The target is the UPF0102 protein JHT90_08435 from Gammaproteobacteria, or possibly one domain of it, and the starting design is a 79-residue minibinder.

Target sequence: MATHLVIGKAAEEMALQYLQSQHLTLIAKNWRCNYGEIDLIMTDKQSVIFIEVRYRKQTSWGEPAETVTYSKRQKLIKAASLFLQQNNSFSAKPCRFDVIAMTGELKNPAIRWLTNAFSLT

Starting design: NNYDYKVTYKIKEVEADGEKAFLFFIFVFRRNKDPSSPWVPISLTVIEFPQDEGYTEEEAEEKGLKKMEEIEKEVEELQ

Predicted complex (target, then binder):
Amino acid sequence: MATHLVIGKAAEEMALQYLQSQHLTLIAKNWRCNYGEIDLIMTDKQSVIFIEVRYRKQTSWGEPAETVTYSKRQKLIKAASLFLQQNNSFSAKPCRFDVIAMTGELKNPAIRWLTNAFSLT
Amino acid sequence: NNYDYKVTYKIKEVEADGEKAFLFFIFVFRRNKDPSSPWVPISLTVIEFPQDEGYTEEEAEEKGLKKMEEIEKEVEELQ
């Protein structure tokens, strides 16, 4: 299996374990639709939280790991809207978009949890 | 520092581009010595066992657990 795919799956598992340690509960992972994929969908019992996981071994100058492009944001918003339409039990809850940004070696990563990383609009 | 540590594992079958593998994940968690403190993951080791190389889930688990024992010994040295 290609190394970048293994590393990506490992980063997602690490993010999941981290967020669970912070008392979030998993709703779905790698949820796909026509607009794309949402890495993690979780809840804190009050909100539905859509999470993008970003990992870089090195921090590039000028492109922080936590940055999500405008195009990606629009795709995530459309995917999240579809998820809520298909899962009526969550449709009345407030929702937000968070980013988990990881850098360094997975054996000792720097993890940043950026709540409300971008707005719905 | 007064930390507790624990080591856990997860094994997962994955597929990408028509290739299948077992991934063996080894997590190291740390908490303050207060039992009410949350376990926070601080390290992840991943081992790939490609199925086209003949690995079964049982073989992947056996080999992964041996690596986990090595990591457990390293973690004990932190205490």

The binder lays three strands across a target helix. Its L23, F25, F27, F29, P41, L44 and V46 cover the stretch from target V6 to Y18. Binder K10 and K12 form salt bridges with target E13, while E19 and E48 hydrogen-bond to the backbone of target M1. The third strand also meets the target loop containing L106 and K107.

Every structure and effect described here comes from a computer prediction, and none has been measured. Each step alters the parent, meaning the best binder so far.

## Step 1: positions 12 and 16

The changes are K to I at position 12 and A to E at position 16. K12 pairs with target E13 but sits near the like-charged target K29, and A16 grazes target M1 and L5. How does this look for binding?

Result: Promising, as predicted binding improves, and this becomes the parent. I12 has no lasting contact, E16 rests on target L5, and F25 reaches target K9, although binder E19 and L44 lose hydrogen bonds. Relief of charge repulsion or the added packing could explain the gain.

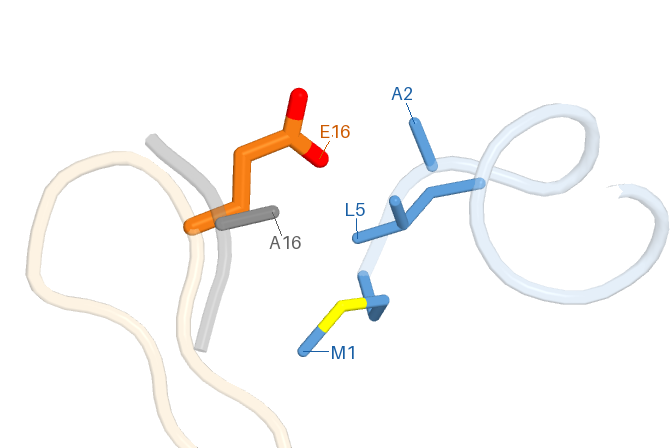
A to E at position 16 near target M1, A2 and L5, with the old side chain gray, the new one orange and target residues blue. Only one of the repeated predictions is pictured each time, with dashes for its possible hydrogen bonds; some don't hold up in repeat predictions, and the text doesn't count them.

## Step 2: positions 27 and 43

Next come F to R at position 27 and S to Q at position 43. F27 lies across target E13, M14 and Q17, and S43 hydrogen-bonds to the backbone of target K107. Is this variant a weaker or stronger partner?

Result: Much weaker, the prediction suggests, with no reliable placement on the target. Arginine may be a poor substitute for a flat ring against methionine, though either change could be responsible.

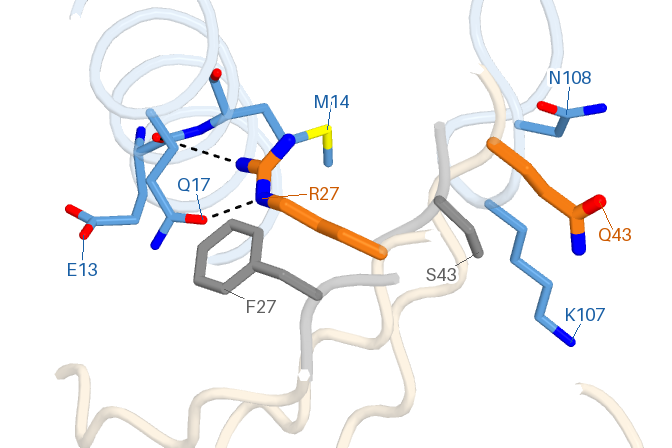
F to R at position 27 and S to Q at position 43, with target E13, M14, Q17 and K107.

## Step 3: positions 15 and 29

This step pairs E to Q at position 15 with F to L at position 29. E15 brushes target M1, and F29 leans on target Q17. Would ordering this give a better binder?

Result: No, an equivalent one is expected, so the parent stays. Q15 grazes target M1 and L5, binder E19 regains its hydrogen bond, and L29 lets go of target Q17. The ring at 29 seems dispensable in this pairing.

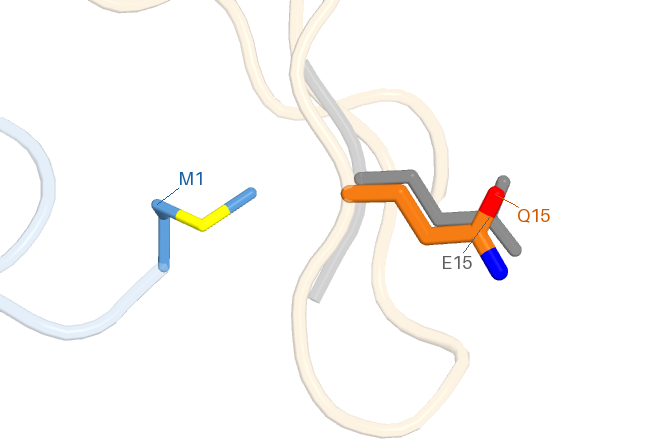
E to Q at position 15, beside target M1.

## Step 4: positions 25 and 44

The changes are F to Y at position 25 and L to F at position 44. F25 covers target K9, A10 and E13, while L44 touches target A10 and M14. Does this reduce affinity?

Result: Yes, predicted affinity falls sharply, and the binder's position becomes uncertain. Both side chains grow around the small target A10, so crowding is plausible.

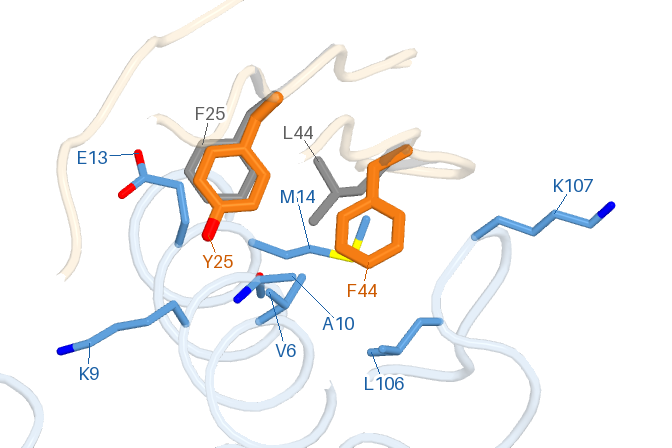
F to Y at position 25 and L to F at position 44, around target K9, A10, E13 and M14.

## Step 5: positions 14 and 42

Here V to Q at position 14 accompanies I to S at position 42. V14 sits against target M1 and K9, and I42 skims target M14 and the K107 to P109 loop. Is this variant worse at binding than the parent?

Result: Yes, far worse in the model, which cannot settle on a complex. Both changes replace branched, nonpolar residues that suit strands, so the sheet may suffer along with the interface.

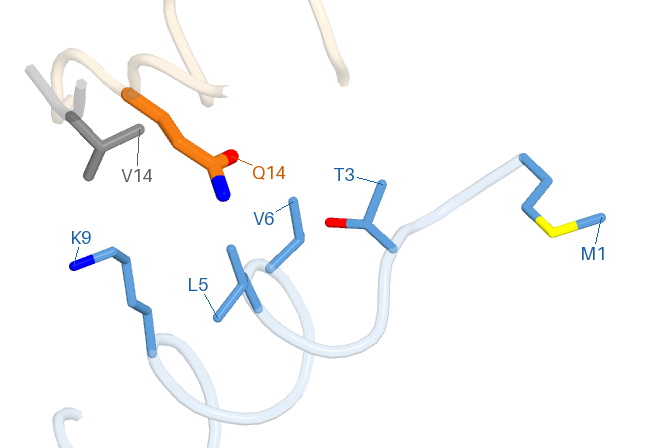
V to Q at position 14, with target M1, L5, V6 and K9.

## Step 6: positions 15 and 25

Consider E to L at position 15 and F to V at position 25. E15 only just reaches target M1, whereas F25 spans target K9, A10 and E13. What is the outlook for binding?

Result: Poor, with a large predicted decline. Neither new residue holds a contact, and binder V14 and L23 lose target K9. Binder I12 now touches target E13, and E16 forms salt bridges with target K9 and R32, but these do not compensate. Valine is probably too short to replace the ring.

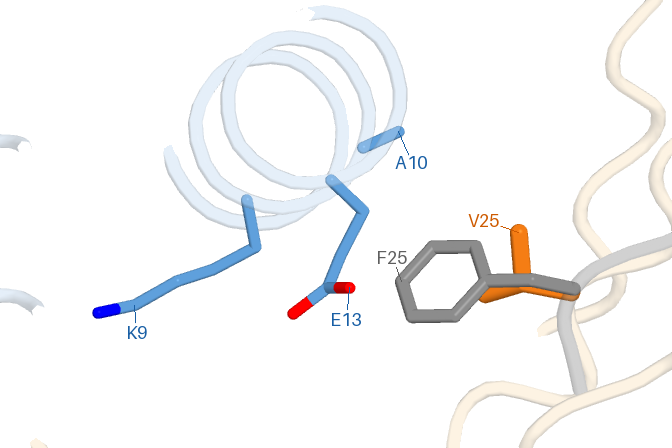
F to V at position 25, facing target K9, A10 and E13.

## Step 7: positions 41 and 46

The changes are P to T at position 41 and V to L at position 46. P41 nestles among target M14, Q17 and Y18, and V46 meets target V6. Is the resulting partner weaker or stronger?

Result: Far weaker, it appears from the model, and no dependable binding arrangement emerges. Proline's compact ring and backbone restraint may be missed, or leucine may be too long at 46.

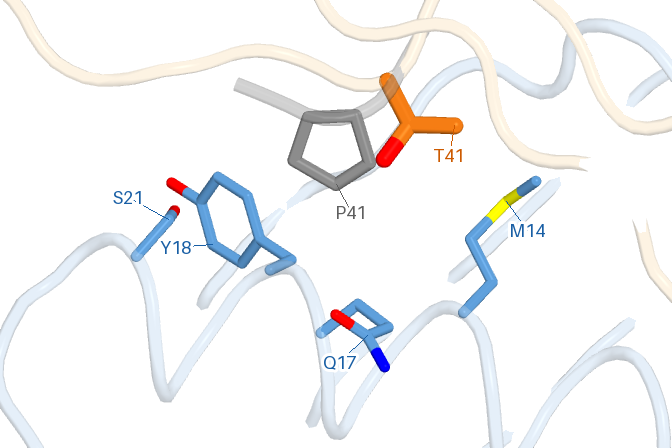
P to T at position 41, among target M14, Q17, Y18 and S21.

## Step 8: positions 19 and 44

Next are E to S at position 19 and L to A at position 44. E19 has only glancing contact with target M1, while L44 rests on target A10 and M14. Would this be a better binder to order?

Result: No, a much worse one is predicted, with its placement unresolved. Alanine likely leaves a gap against the helix, although the change at 19 may contribute.

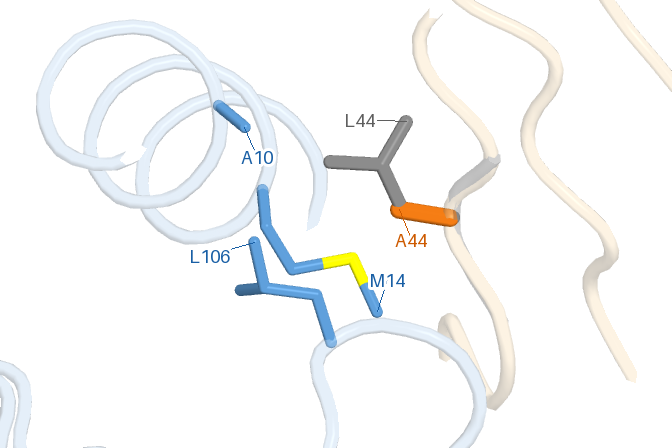
L to A at position 44, near target A10, M14 and L106.

## Step 9: position 16

The only change is E to L at position 16, where glutamate lies against target L5. Does affinity drop?

Result: Yes, computed affinity drops steeply. L16 still touches target L5, while binder V46 loses target V6. The contacts explain little, but glutamate's charge may suit this edge of the site, not far from target K9.

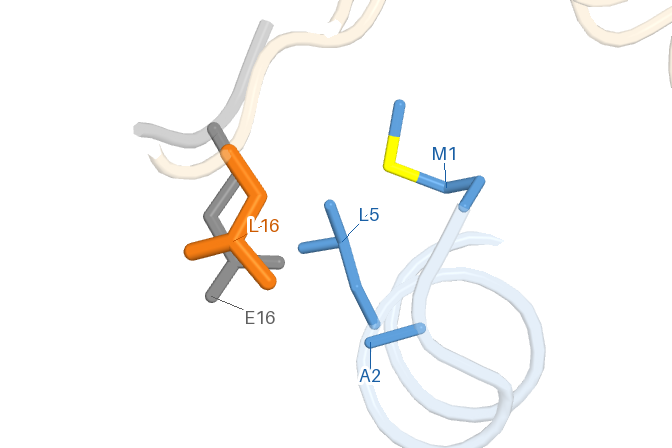
E to L at position 16, beside target M1, A2 and L5.

## Step 10: position 48

This step makes E to M at position 48. E48 touches target M1 and hydrogen-bonds to its backbone. Does the variant bind worse than the parent?

Result: Yes, far worse by prediction. M48 keeps the packing but loses the hydrogen bond, and a bond regained by binder E19 does not make up for it. An acidic group may suit the start of the target helix, where backbone NH groups tend to lack partners.

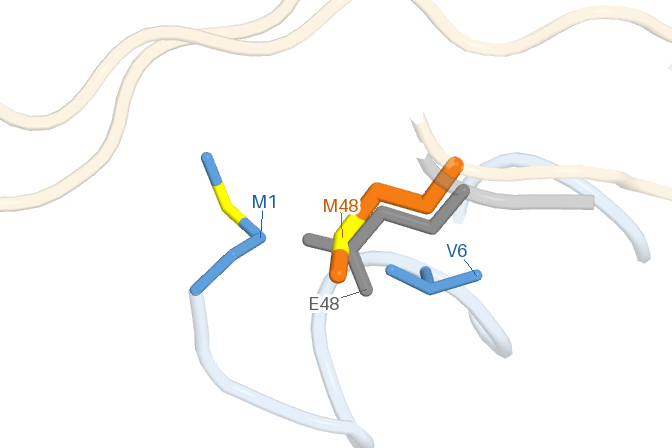
E to M at position 48, with target M1 and V6.

## Step 11: positions 41 and 42

The changes are P to L at position 41 and I to L at position 42. P41 contacts target M14, Q17 and Y18, while I42 lightly touches target M14 and the nearby loop. How do these look for binding?

Result: Poor, as modelled binding deteriorates greatly and the complex is ill-defined. Both positions stay nonpolar, which suggests that shape or backbone geometry matters here.

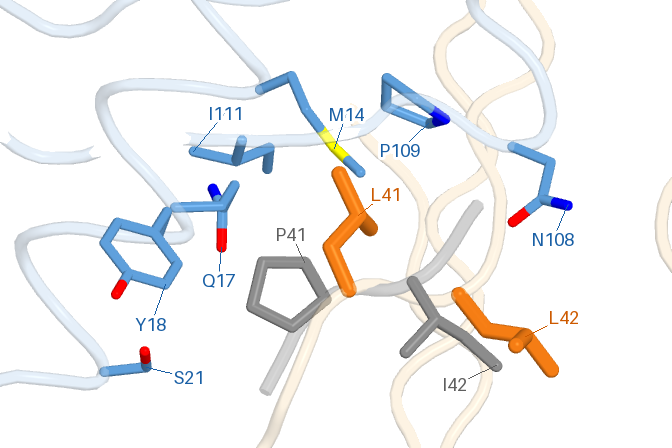
P to L at position 41 and I to L at position 42, laid onto the parent's pose near target M14, Q17, Y18 and P109.

## Step 12: positions 41 and 48

Now P to T at position 41 joins E to G at position 48. P41 sits on target M14, Q17 and Y18, and E48 bonds to target M1. Does this make a weaker or stronger partner?

Result: A far weaker one is predicted, without a trustworthy pose. Position 48 has already proved sensitive alone, so proline's share of the loss is unclear.

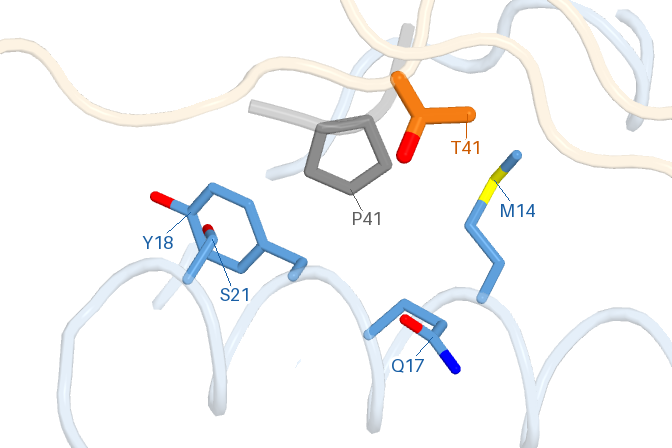
P to T at position 41, with target M14, Q17, Y18 and S21.

## Step 13: positions 25 and 39

Take F to D at position 25 and W to Q at position 39. F25 covers target K9, A10 and E13, and the loop residue W39 makes a backbone hydrogen bond to target S21. Would ordering this be an upgrade?

Result: No, a far worse binder is expected, and it cannot be placed with confidence. Aspartate removes the ring and brings negative charge toward target E13, either of which could hurt.

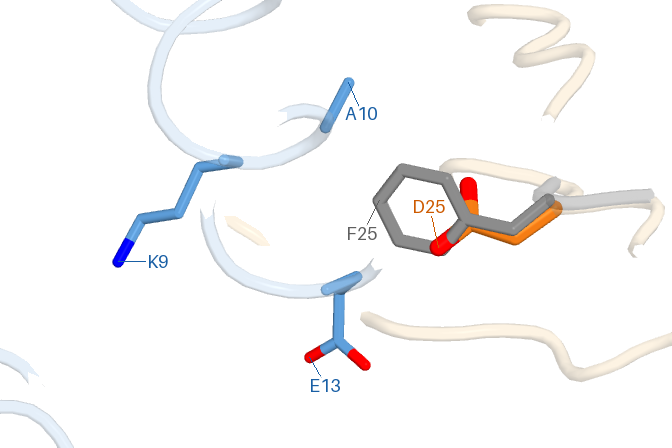
F to D at position 25, laid onto the parent's pose by target K9, A10 and E13.

## Step 14: positions 32 and 45

The changes are N to K at position 32 and T to D at position 45. Neither old residue keeps contact with the target. Is affinity reduced?

Result: No, predicted affinity increases, and this is the new parent. D45 forms a salt bridge with target K107, while K32 makes no lasting contact. The charge pair is the likelier cause, though it is not tested alone. Binder S43 and E48 lose their hydrogen bonds, so that bond may not be all that E48 offers.

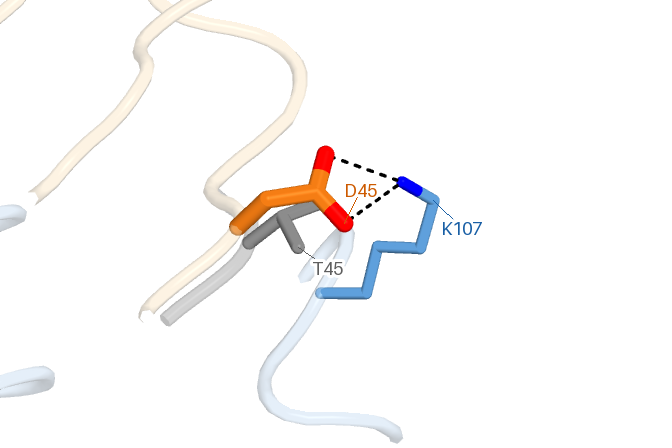
T to D at position 45, next to target K107.

## Step 15: positions 52 and 77

Next are D to G at position 52, in a loop, and E to K at position 77, in the binder's helix. Neither old residue engages the target. Is this variant worse at binding?

Result: No, the two are comparable in the model, and the parent stays. Binder E48 recovers its hydrogen bond, but both new residues remain off the interface, which probably explains the tolerance.

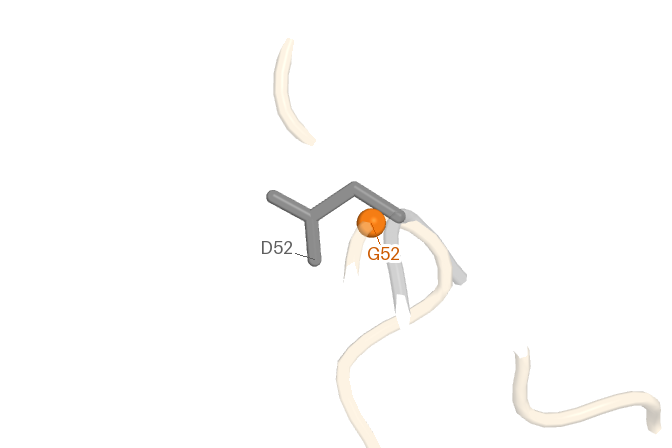
D to G at position 52, with no target residue close enough to draw.

## Step 16: positions 25 and 29

This step combines F to Q at position 25 with F to Y at position 29. F25 lies over target K9, A10 and E13, and F29 over target Q17. What are the prospects for binding?

Result: Poor, with a large computed loss and no well-defined complex. Since position 29 has accepted leucine, suspicion falls mainly on losing the ring at 25.

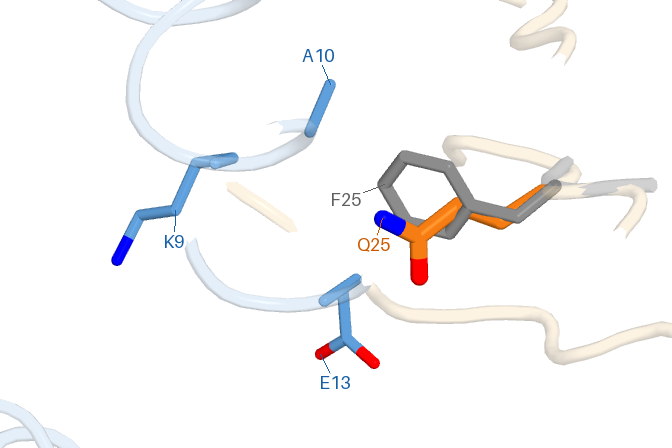
F to Q at position 25, laid onto the parent's pose facing target K9, A10 and E13.

## Step 17: positions 29 and 44

The changes are F to W at position 29 and L to E at position 44. F29 touches target Q17. L44 touches target A10 and M14, and in this parent its backbone hydrogen-bonds with that of target K107. Is the variant a weaker or stronger partner?

Result: Weaker, according to the prediction. W29 extends to target S21, and E44 keeps the contacts leucine had. Glutamate may approximate leucine's size well enough to preserve the pose, while paying a price for putting charge against a nonpolar patch.

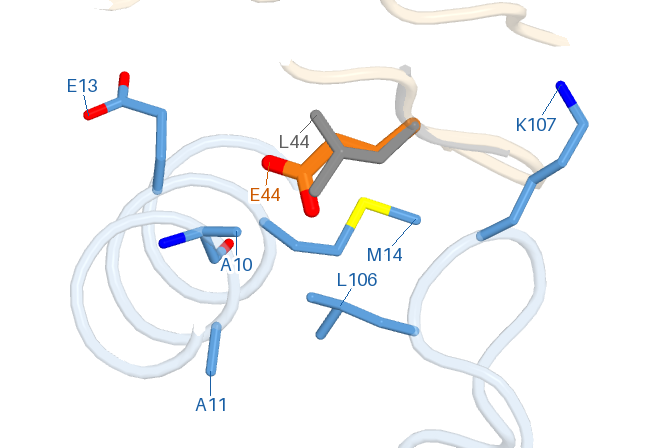
L to E at position 44, among target A10, M14, L106 and K107.

## Step 18: position 39

The single change is W to F at position 39, where the old residue makes a backbone hydrogen bond to target S21. Would ordering this give a better binder?

Result: Yes, a better binder is predicted, and it becomes the parent. F39 merely brushes target S21, so the contacts do not explain the gain. A smaller ring might let the loop settle more easily.

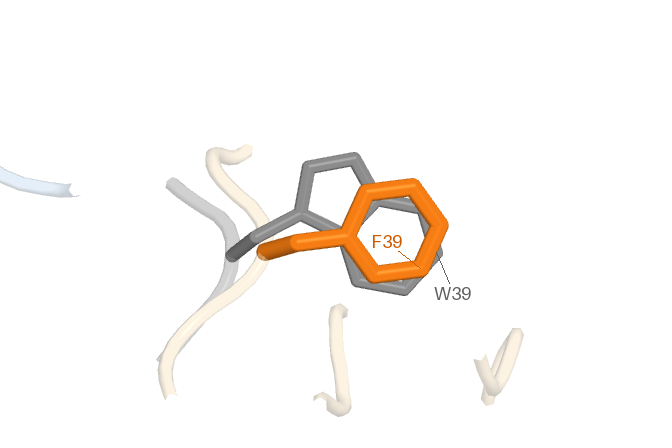
W to F at position 39, with no target residue near enough to be shown.

## Step 19: positions 10 and 27

The changes are K to E at position 10 and F to N at position 27. K10 forms a salt bridge with target E13 and lies near target K29, while F27 covers target E13, M14 and Q17. Does this reduce affinity?

Result: Yes, modelled affinity decreases greatly, and the binding mode is uncertain. Glutamate would be expected to repel target E13, and asparagine offers far less surface than the ring. Either could account for the loss.

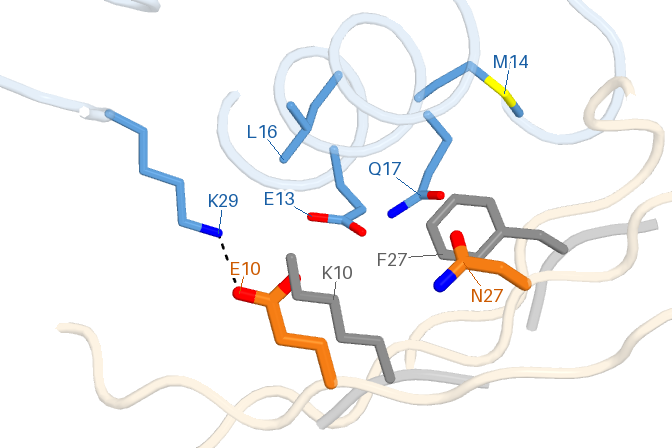
K to E at position 10 and F to N at position 27, near target E13, M14, Q17 and K29.

## What this target wants

The best design is the parent from step 18. It carries I12, E16, K32, D45 and F39, has a confidently modelled interface, and is predicted to bind far better than the start.

Final design: NNYDYKVTYKIIEVEEDGEKAFLFFIFVFRRKKDPSSPFVPISLDVIEFPQDEGYTEEEAEEKGLKKMEEIEKEVEELQ

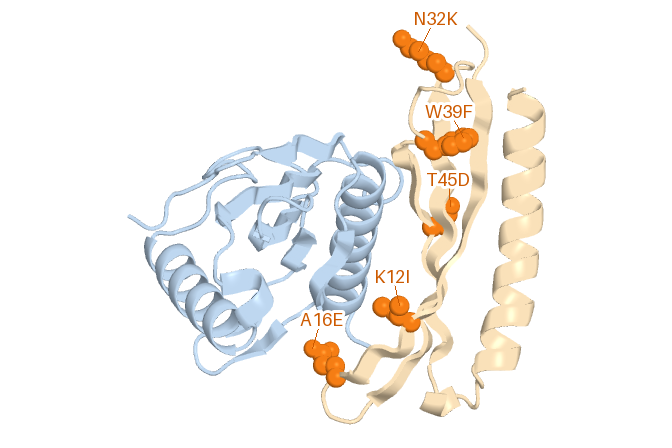
The final complex, with the target pale blue, the binder pale orange and side chains that differ from the start as orange spheres.

The predictions favor a closely fitted nonpolar face against the target helix: binder F25 and F27 over target K9 to Q17, L44 on target A10 and M14, and P41 beside target Y18. Binder V14, L23, V40 and V46 extend that face. Every variant altering 25, 27, 41 or 44 fares worse, though always with a second change present.

Around the rim, the predictions favor charged residues. Glutamates at binder positions 16 and 48 have the most direct support, while D45 opposite target K107 and K10 opposite target E13 rest on paired changes. Phenylalanine is preferred to tryptophan at 39, and positions 29, 52 and 77 appear to allow some freedom. Avoid resizing the central side chains, putting charge among them, or making the rim glutamates nonpolar.